Researcher: This site on sulfur reduction protein DsrE mixes greasy helix and strand surfaces with charged side chains. How does a nanobody cover the grease without burying an unpartnered charge?

The target sequence is: MNAAPGADSGVAGTADDRPPQVVLIESQGWCAPVDAGLRRDAVAQARAGRAVLMYLIEDACVLARPGSDAALDELRQAGGRLLVDRFSLEQRGLAGIPLAPGARVADMDELAELVVRPDIQVVWH

The starting nanobody, numbered sequentially like the target, is: EVQLVESGGGLVQAGESLRLSCAASGSIAGANFMGWYRQPPGKQREGVAAILRSGTIAYAESVKGRFAISKANAKNTVYLQMNSLRPEDTAVYYCKVYIRRRDYWGQGTQVTVSS

In silico complex, binder last:
Amino acid sequence: MNAAPGADSGVAGTADDRPPQVVLIESQGWCAPVDAGLRRDAVAQARAGRAVLMYLIEDACVLARPGSDAALDELRQAGGRLLVDRFSLEQRGLAGIPLAPGARVADMDELAELVVRPDIQVVWH
Amino acid sequence: EVQLVESGGGLVQAGESLRLSCAASGSIAGANFMGWYRQPPGKQREGVAAILRSGTIAYAESVKGRFAISKANAKNTVYLQMNSLRPEDTAVYYCKVYIRRRDYWGQGTQVTVSS
């Protein structure tokens, strides 16, 4: 017997099904005088206990790489979710890049359903 | 800079249809978001329909099956076909486009649905 009591009780995947309260959509990567304010706001909200989802599109999709952005590392440590857009990755020839721990590739179908929900605060940057 | 102008609103009876248009002063090709919001009397603005850059379309649950969003890139125009209108669809309808890292909003057009 090698399974501790409740080995599957912490099925973290089910916690990932919680509807977000805030969806922050980041389009800007490193290349401009990039204001990381949106990412810092995401961390602050996650630390305050809100269900935060950060969705990376366009040039920001490079931020999904491991170690690429300290605020996104902090976001995940605070319980926030990090998604990176498949369409944006494919457009840039970046399909299959390694992802930061806990980040996952998502399709715009998922984003589209979130942006029309009345109970979710959506911020585009 | 892009300016958005909505048109097509008005007063109609429940069950009737309206088509809203949102004409952009510049290209909306490649926009990350094109969509419609509405603000019912005394309520907060809410999302109605969206087209994302991938071509993916989503609708608020309250309008699914009745409303259809579309775009004509050659005309720089976004449309909202609203069928089977109900009194609860009464609102100011706003067009929004997010393109080149900026939000652009229209001035709004009033839709009033009487019973």
């Amino acid at each position: 017997m090698n399974a501790a009591p409740g080995a599957d009780s912490g099925v973290a995947g089910t916690a990932d099904d919680r509807p977000p309260q805030v969806v922050l959509i980041e389009s800007q990567g490193w290349c401009a005088p990039v204001d990381a304010g949106l990412r810092r706001d995401a961390v602050a909200q996650a630390r305050a206990g809100r269900a935060v989802l950060m969705y990376l599109i366009e040039d920001a999709c490079v931020l999904a790489r491991p170690g690429s952005d300290a605020a996104l590392d902090e976001l995940r440590q605070a319980g926030g979710r990090l998604l990176v857009d498949r369409f944006s990755l494919e457009q840039r020839g970046l399909a299959g890049i390694p992802l930061a721990p806990g980040a996952r590739v998502a399709d715009m179908d998922e984003l589209a359903e979130l942006v029309v929900r009345p109970d979710i605060q959506v911020v585009w940057h | 800079e892009v300016q958005l102008v909505e048109s097509g609103g008005g007063l109609v009876q429940a069950g009737e249809s309206l088509r809203l248009s949102c004409a952009a002063s510049g290209s909306i090709a490649g926009a990350n978001f094109m969509g419609w919001y509405r603000q019912p009397p005394g309520k907060q603005r809410e999302g109605v329909a969206a087209i994302l850059r991938s071509g993916t379309i989503a609708y608020a649950e309250s309008v699914k099956g009745r409303f259809a969003i579309s775009k004509a890139n050659a005309k720089n125009t976004v449309y909202l076909q609203m069928n089977s209108l109900r009194p609860e669809d009464t609102a100011v309808y706003y067009c929004k486009v997010y393109i080149r890292r900026r939000d652009y909003w229209g001035q709004g057009t009033q839709v009033t649905v009487s019973s």

Modeller: Every structure and outcome here is computed, with no laboratory measurement behind it. Each round edits the binder and is compared with the running best, initially the starting design.

Researcher: How would you characterise the effect of T56N?

Modeller: Impaired binding is predicted. Binder Thr56, in CDR2, packs against target Met108 and Asp109 and hydrogen-bonds to the latter. Asparagine gives no reliable pose. It can also hydrogen-bond, so threonine's compact, branched shape may be what matters.

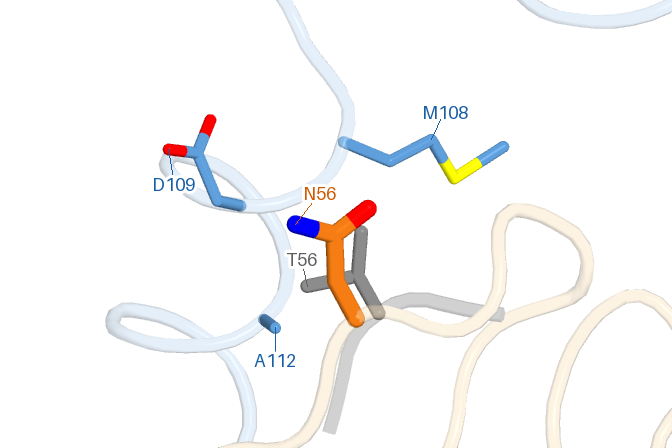
T56N near target Met108, Asp109 and Ala112, with the old side chain gray, the new one orange and target residues blue. The close-ups each come from a single predicted structure, whose polar contacts are dashed; the text follows the consensus of the predictions, so the two can differ.

Researcher: Is N32R favourable or unfavourable?

Modeller: Strongly unfavourable, in the prediction. Binder Asn32, in CDR1, rests against target Ile57 and Glu58, hydrogen-bonding to the glutamate. Arginine might seem a natural partner for that acid, but the complex cannot be placed with confidence, perhaps because the side chain is too long.

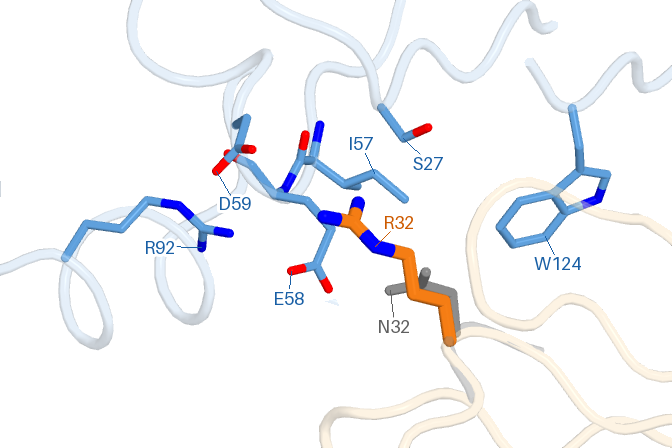
N32R overlaid on the earlier pose, near target Ile57, Glu58 and Asp59.

Researcher: Is Y98R/D103E bad news?

Modeller: Yes, predicted binding suffers badly. In CDR3, binder Tyr98 lies against target Trp124 and hydrogen-bonds to Ser27 and the His125 backbone, while binder Asp103 only grazes Trp124. No dependable pose remains. Losing the ring is the likelier cause, though the edits are not separated.

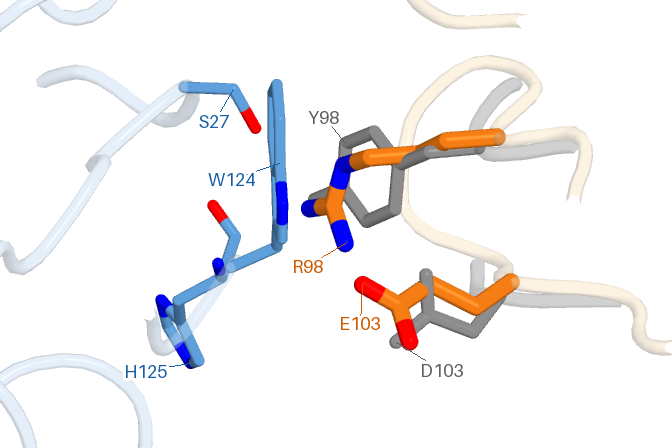
Y98R/D103E with target Ser27, Trp124 and His125.

Researcher: Should L52F/R53Q/S54I go into affinity maturation?

Modeller: No, it is predicted to undermine binding severely. Binder Leu52 nestles among target Met108, Leu111, Ala112 and Trp124. Beside it in CDR2, Arg53 forms a salt bridge with target Glu58 and touches Phe87, and Ser54 meets target Met108. The variant's placement is uncertain, and crowding or the removed charge could each contribute.

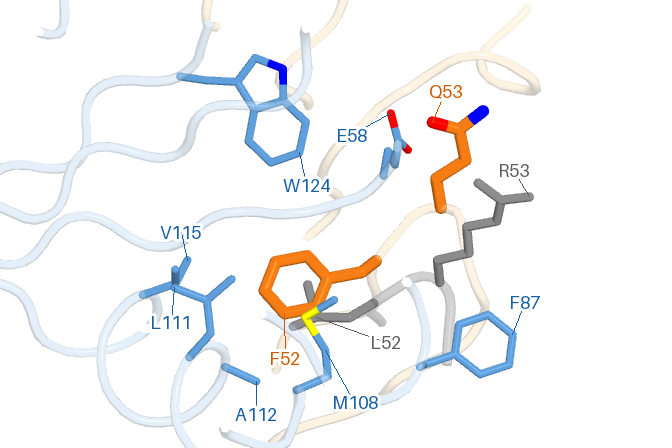
L52F and R53Q with target residues including Glu58, Met108, Leu111 and Trp124.

Researcher: Say we engineer in Y59M. Gain, loss or no real change?

Modeller: A large predicted gain, making this the running best. Binder Tyr59, in CDR2, only brushes target Val116, and methionine has no lasting contact. Elsewhere, the binder's framework Tyr37 gains packing on target Val116 and Pro118. Binder Leu52 and Ser54 lose their packing on target Met108, and binder Lys64 loses its salt bridge to target Glu113. The nanobody may be settling differently, since the methionine's own contacts explain nothing.

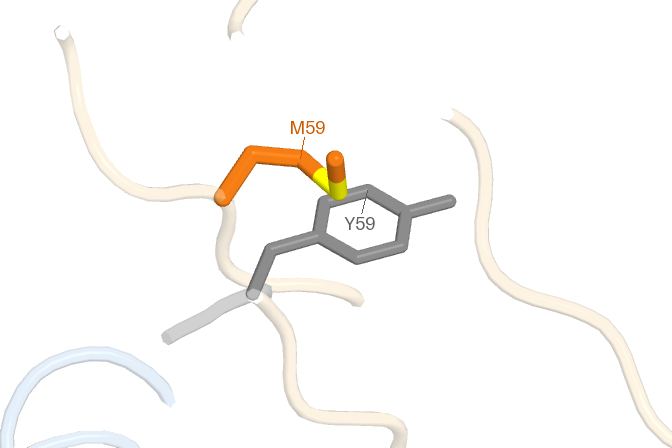
Y59M, with no target residue close enough to draw.

Researcher: What is the outcome of L52A?

Modeller: Predicted binding is greatly impaired. Binder Leu52 now sits against target Leu111, Ala112 and Trp124, and alanine yields no trustworthy pose. Removing three carbons probably leaves this hydrophobic patch poorly filled.

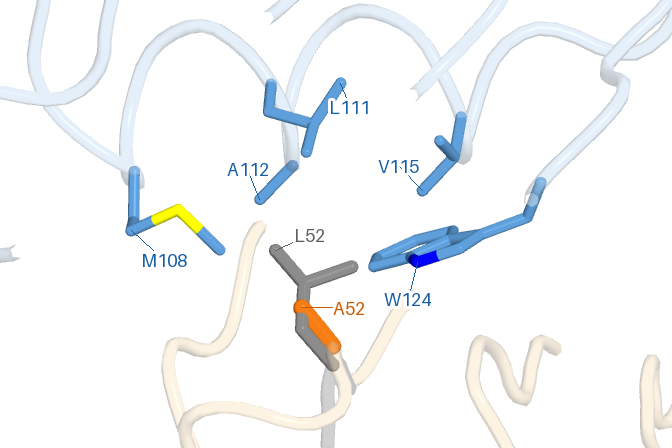
L52A overlaid on the earlier pose, near target Leu111, Ala112 and Trp124.

Researcher: Does A50I/S54K/Y98D help or hurt?

Modeller: It is predicted to hurt. In CDR2, binder Ile50 adds target Ala112 and Val115 to alanine's contact with Val116. Binder position 54 trades a faint touch on target Met108 for equally faint ones on Glu58 and Phe87. Binder Asp98 only skims target Trp124, whereas tyrosine packs on Val123 and Trp124 and bonds to the latter's backbone. Binder Phe33 also loses target Val122, and binder Leu52 loses target Leu111. An acid on that greasy strand is a plausible culprit, but it is not isolated.

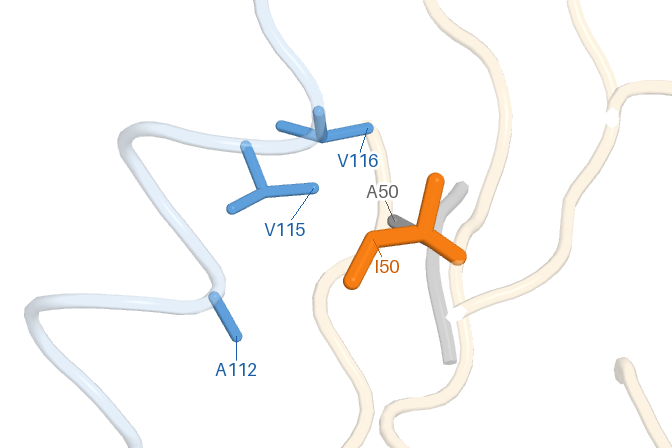
A50I with target Ala112, Val115 and Val116.

Researcher: Is I57E/R100G bad news for binding?

Modeller: No, predicted binding rises, and both edits join the running best. Binder position 57, in CDR2, just grazes target Ala112 with either residue, and position 100, in CDR3, has no stable contact either way. The contacts don't explain the gain. The lower net charge or altered loop flexibility might.

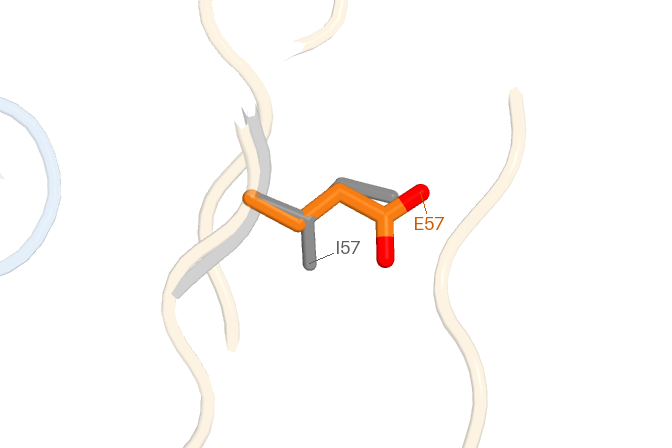
I57E, with no target residue within drawing range.

Researcher: Is A50Y/L52F/A58F worth carrying forward?

Modeller: No, it is expected to weaken binding sharply. These CDR2 residues all face one target helix: binder Ala50 meets Val116, binder Leu52 covers Met108, Leu111 and Ala112 as well as the strand's Trp124, and binder Ala58 meets Ala112, Glu113 and Val116. With the rings in place, no convincing pose emerges. The surfaces probably sit too close for so much bulk.

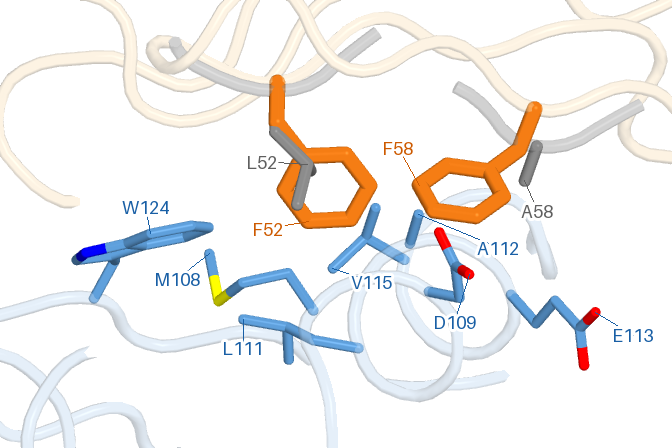
L52F and A58F overlaid on the earlier pose, near target Met108, Ala112, Glu113 and Trp124.

Researcher: Suppose we build in F33Y/R53Y/S54N. Gain, loss or neither?

Modeller: A predicted gain, giving a new running best. Binder Arg53 has no persistent contact by this stage, whereas Tyr53 packs against target Ile57, Met108 and Trp124 and hydrogen-bonds to Glu58. A ring with a polar tip suits that boundary between grease and acid. Binder Tyr33, in CDR1, keeps phenylalanine's contacts with target Val115, Val122 and Trp124, and binder Asn54, like serine, hardly reaches target Met108. Binder Tyr98 also picks up target Val122. Tyr53 is the likeliest contributor, though the edits arrive together.

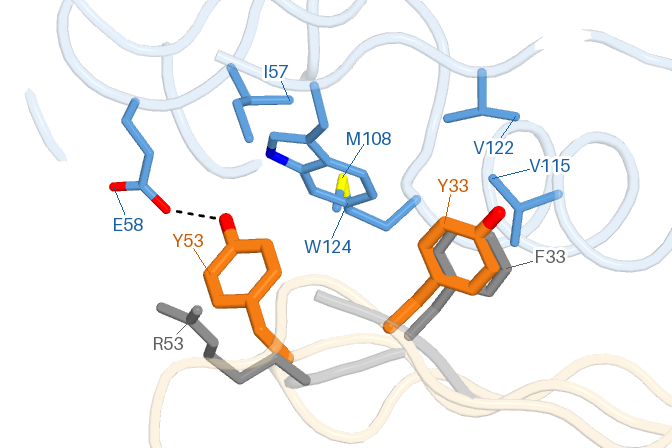
F33Y and R53Y with target Ile57, Glu58, Met108, Val115, Val122 and Trp124.

Researcher: How would you describe binding with Y53G/Y98L?

Modeller: Heavily impaired, as modelled, with no reliable placement. Glycine removes the binder side chain spanning target Ile57, Glu58, Met108 and Trp124. Leucine replaces binder Tyr98, which covers target Val122 and Trp124 and bonds to the Trp124 backbone. Two rings thus leave the same tryptophan at once.

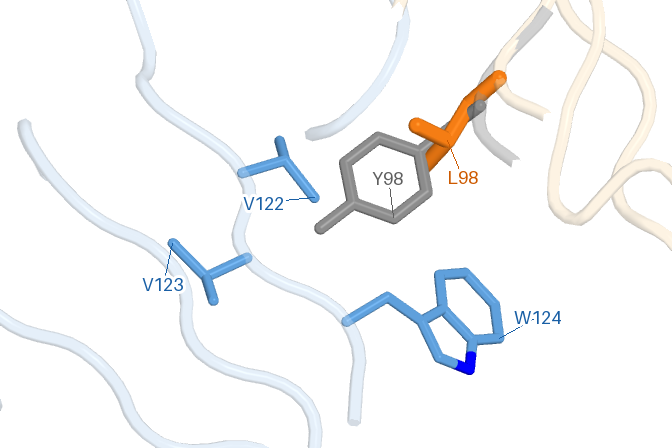
Y98L with target Val122, Val123 and Trp124.

Researcher: Is Y98L alone favourable or unfavourable?

Modeller: Unfavourable in the prediction, though less so than the pair. Binder Leu98 makes only glancing contact with target Val122 and Trp124, and the backbone hydrogen bond is gone. Being hydrophobic appears insufficient here. The steeper fall with Y53G added suggests that binder Tyr53 also supports the interface.

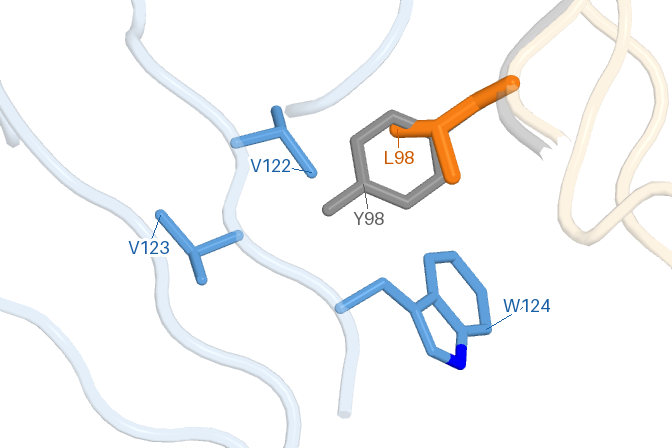
Y98L as a single edit, beside target Val122, Val123 and Trp124.

Researcher: Does N32D/Y53R spell trouble?

Modeller: Yes, predicted binding suffers. Binder position 32 now rests on target Trp124 as either asparagine or aspartate. Binder Arg53 makes a salt bridge to target Glu58 but gives up tyrosine's packing on Ile57, Met108 and Trp124. Binder Arg101 gains a hydrogen bond to target His125, while binder Tyr98 loses target Val122. The new polar contacts seem not to repay the lost packing, although the charge on Asp32 could also cost something.

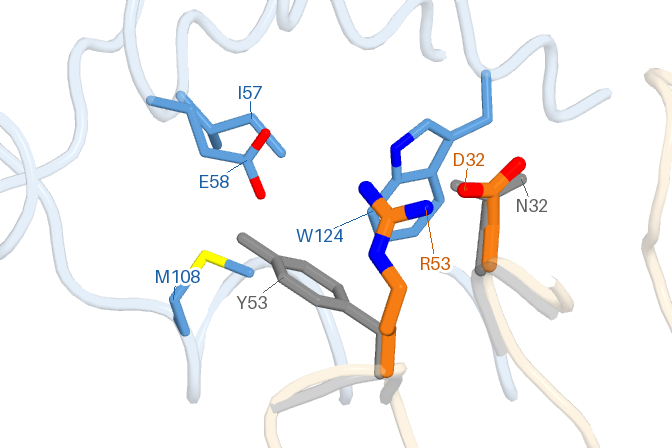
Y53R and N32D with target Ile57, Glu58, Met108 and Trp124.

Researcher: Should we adopt Y33R/Y98W?

Modeller: No, it is predicted to damage binding badly. Binder Tyr33 lies on target Val115, Val122 and Trp124, and binder Tyr98 shares the last two. The variant has no dependable pose. Arginine would bring a charge onto that nonpolar patch, and tryptophan would add bulk beside it. Either could be responsible.

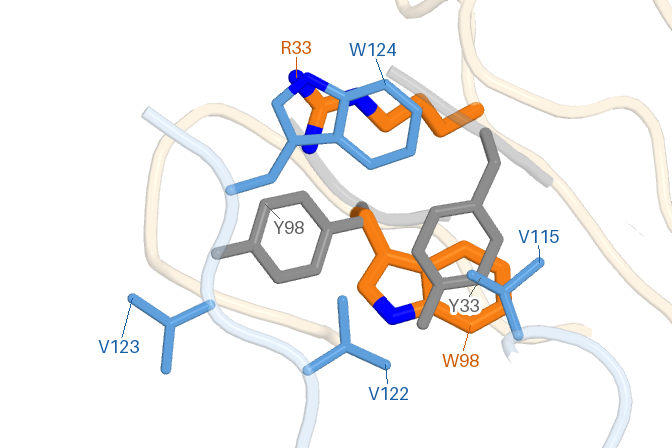
Y98W and Y33R overlaid on the earlier pose, near target Val115, Val122, Val123 and Trp124.

Researcher: Say we introduce Y53R/E57T/R101G. Which way does binding move?

Modeller: Toward a predicted loss. Binder Arg53 replaces tyrosine's packing and hydrogen bond with no lasting contact, so its salt bridge looks unreliable. Binder Thr57 grazes target Ala112 as glutamate does, and Gly101, in CDR3, drops arginine's packing on target His125. Binder Ala58 also loses target Val116, and binder Tyr98 loses target Val122. The result again fits a preference for tyrosine at 53, without isolating it.

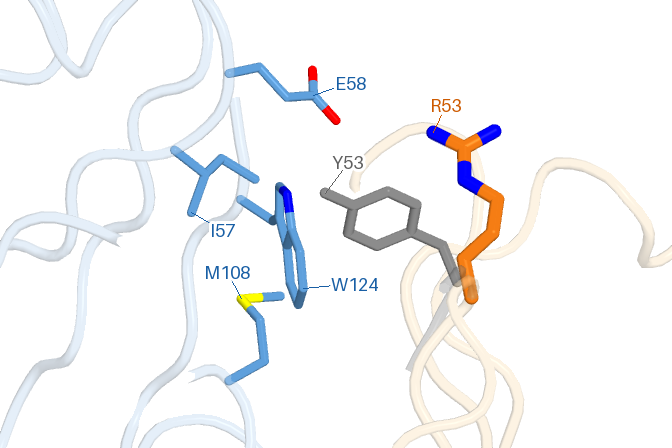
Y53R with target Ile57, Glu58, Met108 and Trp124.

Researcher: How would you characterise E57Y/Y98W/R101L?

Modeller: Predicted binding is impaired. Binder Tyr57 still only brushes target Ala112. Binder Trp98 adds target Val123 to its contacts with Val122 and Trp124 but lacks the backbone hydrogen bond, and binder Leu101 scarcely reaches target His125, where arginine packs. Binder Leu52 gains target Val115, while binder Ala58 loses target Val116. Broader hydrophobic contact apparently fails to offset the losses. Since Trp98 permits a pose here, Arg33 becomes the stronger suspect in Y33R/Y98W.

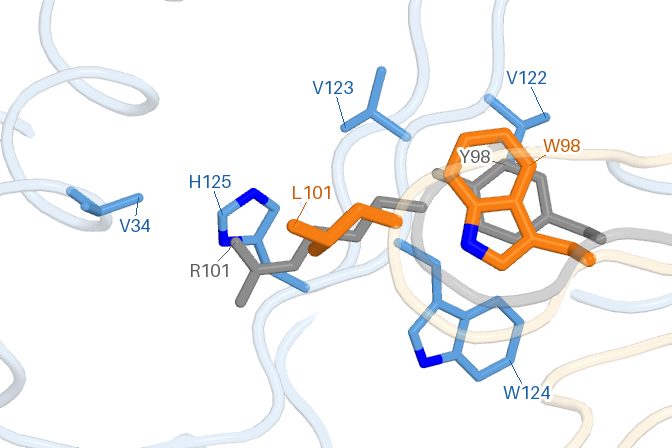
Y98W and R101L with target Val34, Val122, Val123, Trp124 and His125.

Researcher: Which design comes out best overall?

Modeller: The one carrying F33Y/R53Y/S54N/I57E/Y59M/R100G. It is predicted to bind far better than the start, with a confidently modelled interface.

Its sequence is: EVQLVESGGGLVQAGESLRLSCAASGSIAGANYMGWYRQPPGKQREGVAAILYNGTEAMAESVKGRFAISKANAKNTVYLQMNSLRPEDTAVYYCKVYIGRRDYWGQGTQVTVSS

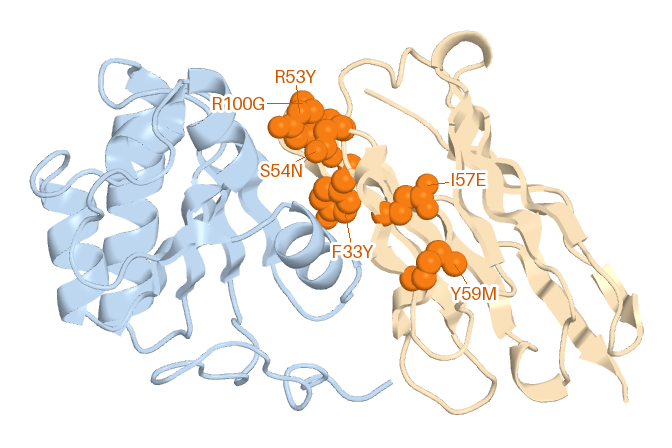
The whole final complex, with the target pale blue, the binder pale orange and side chains that differ from the start as orange spheres.

Researcher: What does this target want from a binder?

Modeller: The predictions favour tyrosines at binder positions 33, 53 and 98, gathered around target Trp124. Tyr53 also hydrogen-bonds to target Glu58, and Tyr98 to the Trp124 backbone. Binder Asn32 and Arg101 flank this cluster, meeting target Trp124 and His125 respectively.

Along the target helix from Met108 to Val116, they favour a close fit: leucine at binder position 52, threonine at 56 and probably small residues at 50 and 58. Binder Tyr37 completes the surface, packing on target Val116 and Pro118 and bonding to the Val115 backbone. Methionine at binder position 59 is favoured too, apparently indirectly.

They argue against shrinking binder Leu52, putting arginine at 32 or swapping Tyr98 for leucine. From combined edits, and so less certainly, they also discourage crowding the helix with rings, placing charges at binder positions 33 or 98, and trading Tyr53's packing for a possible salt bridge.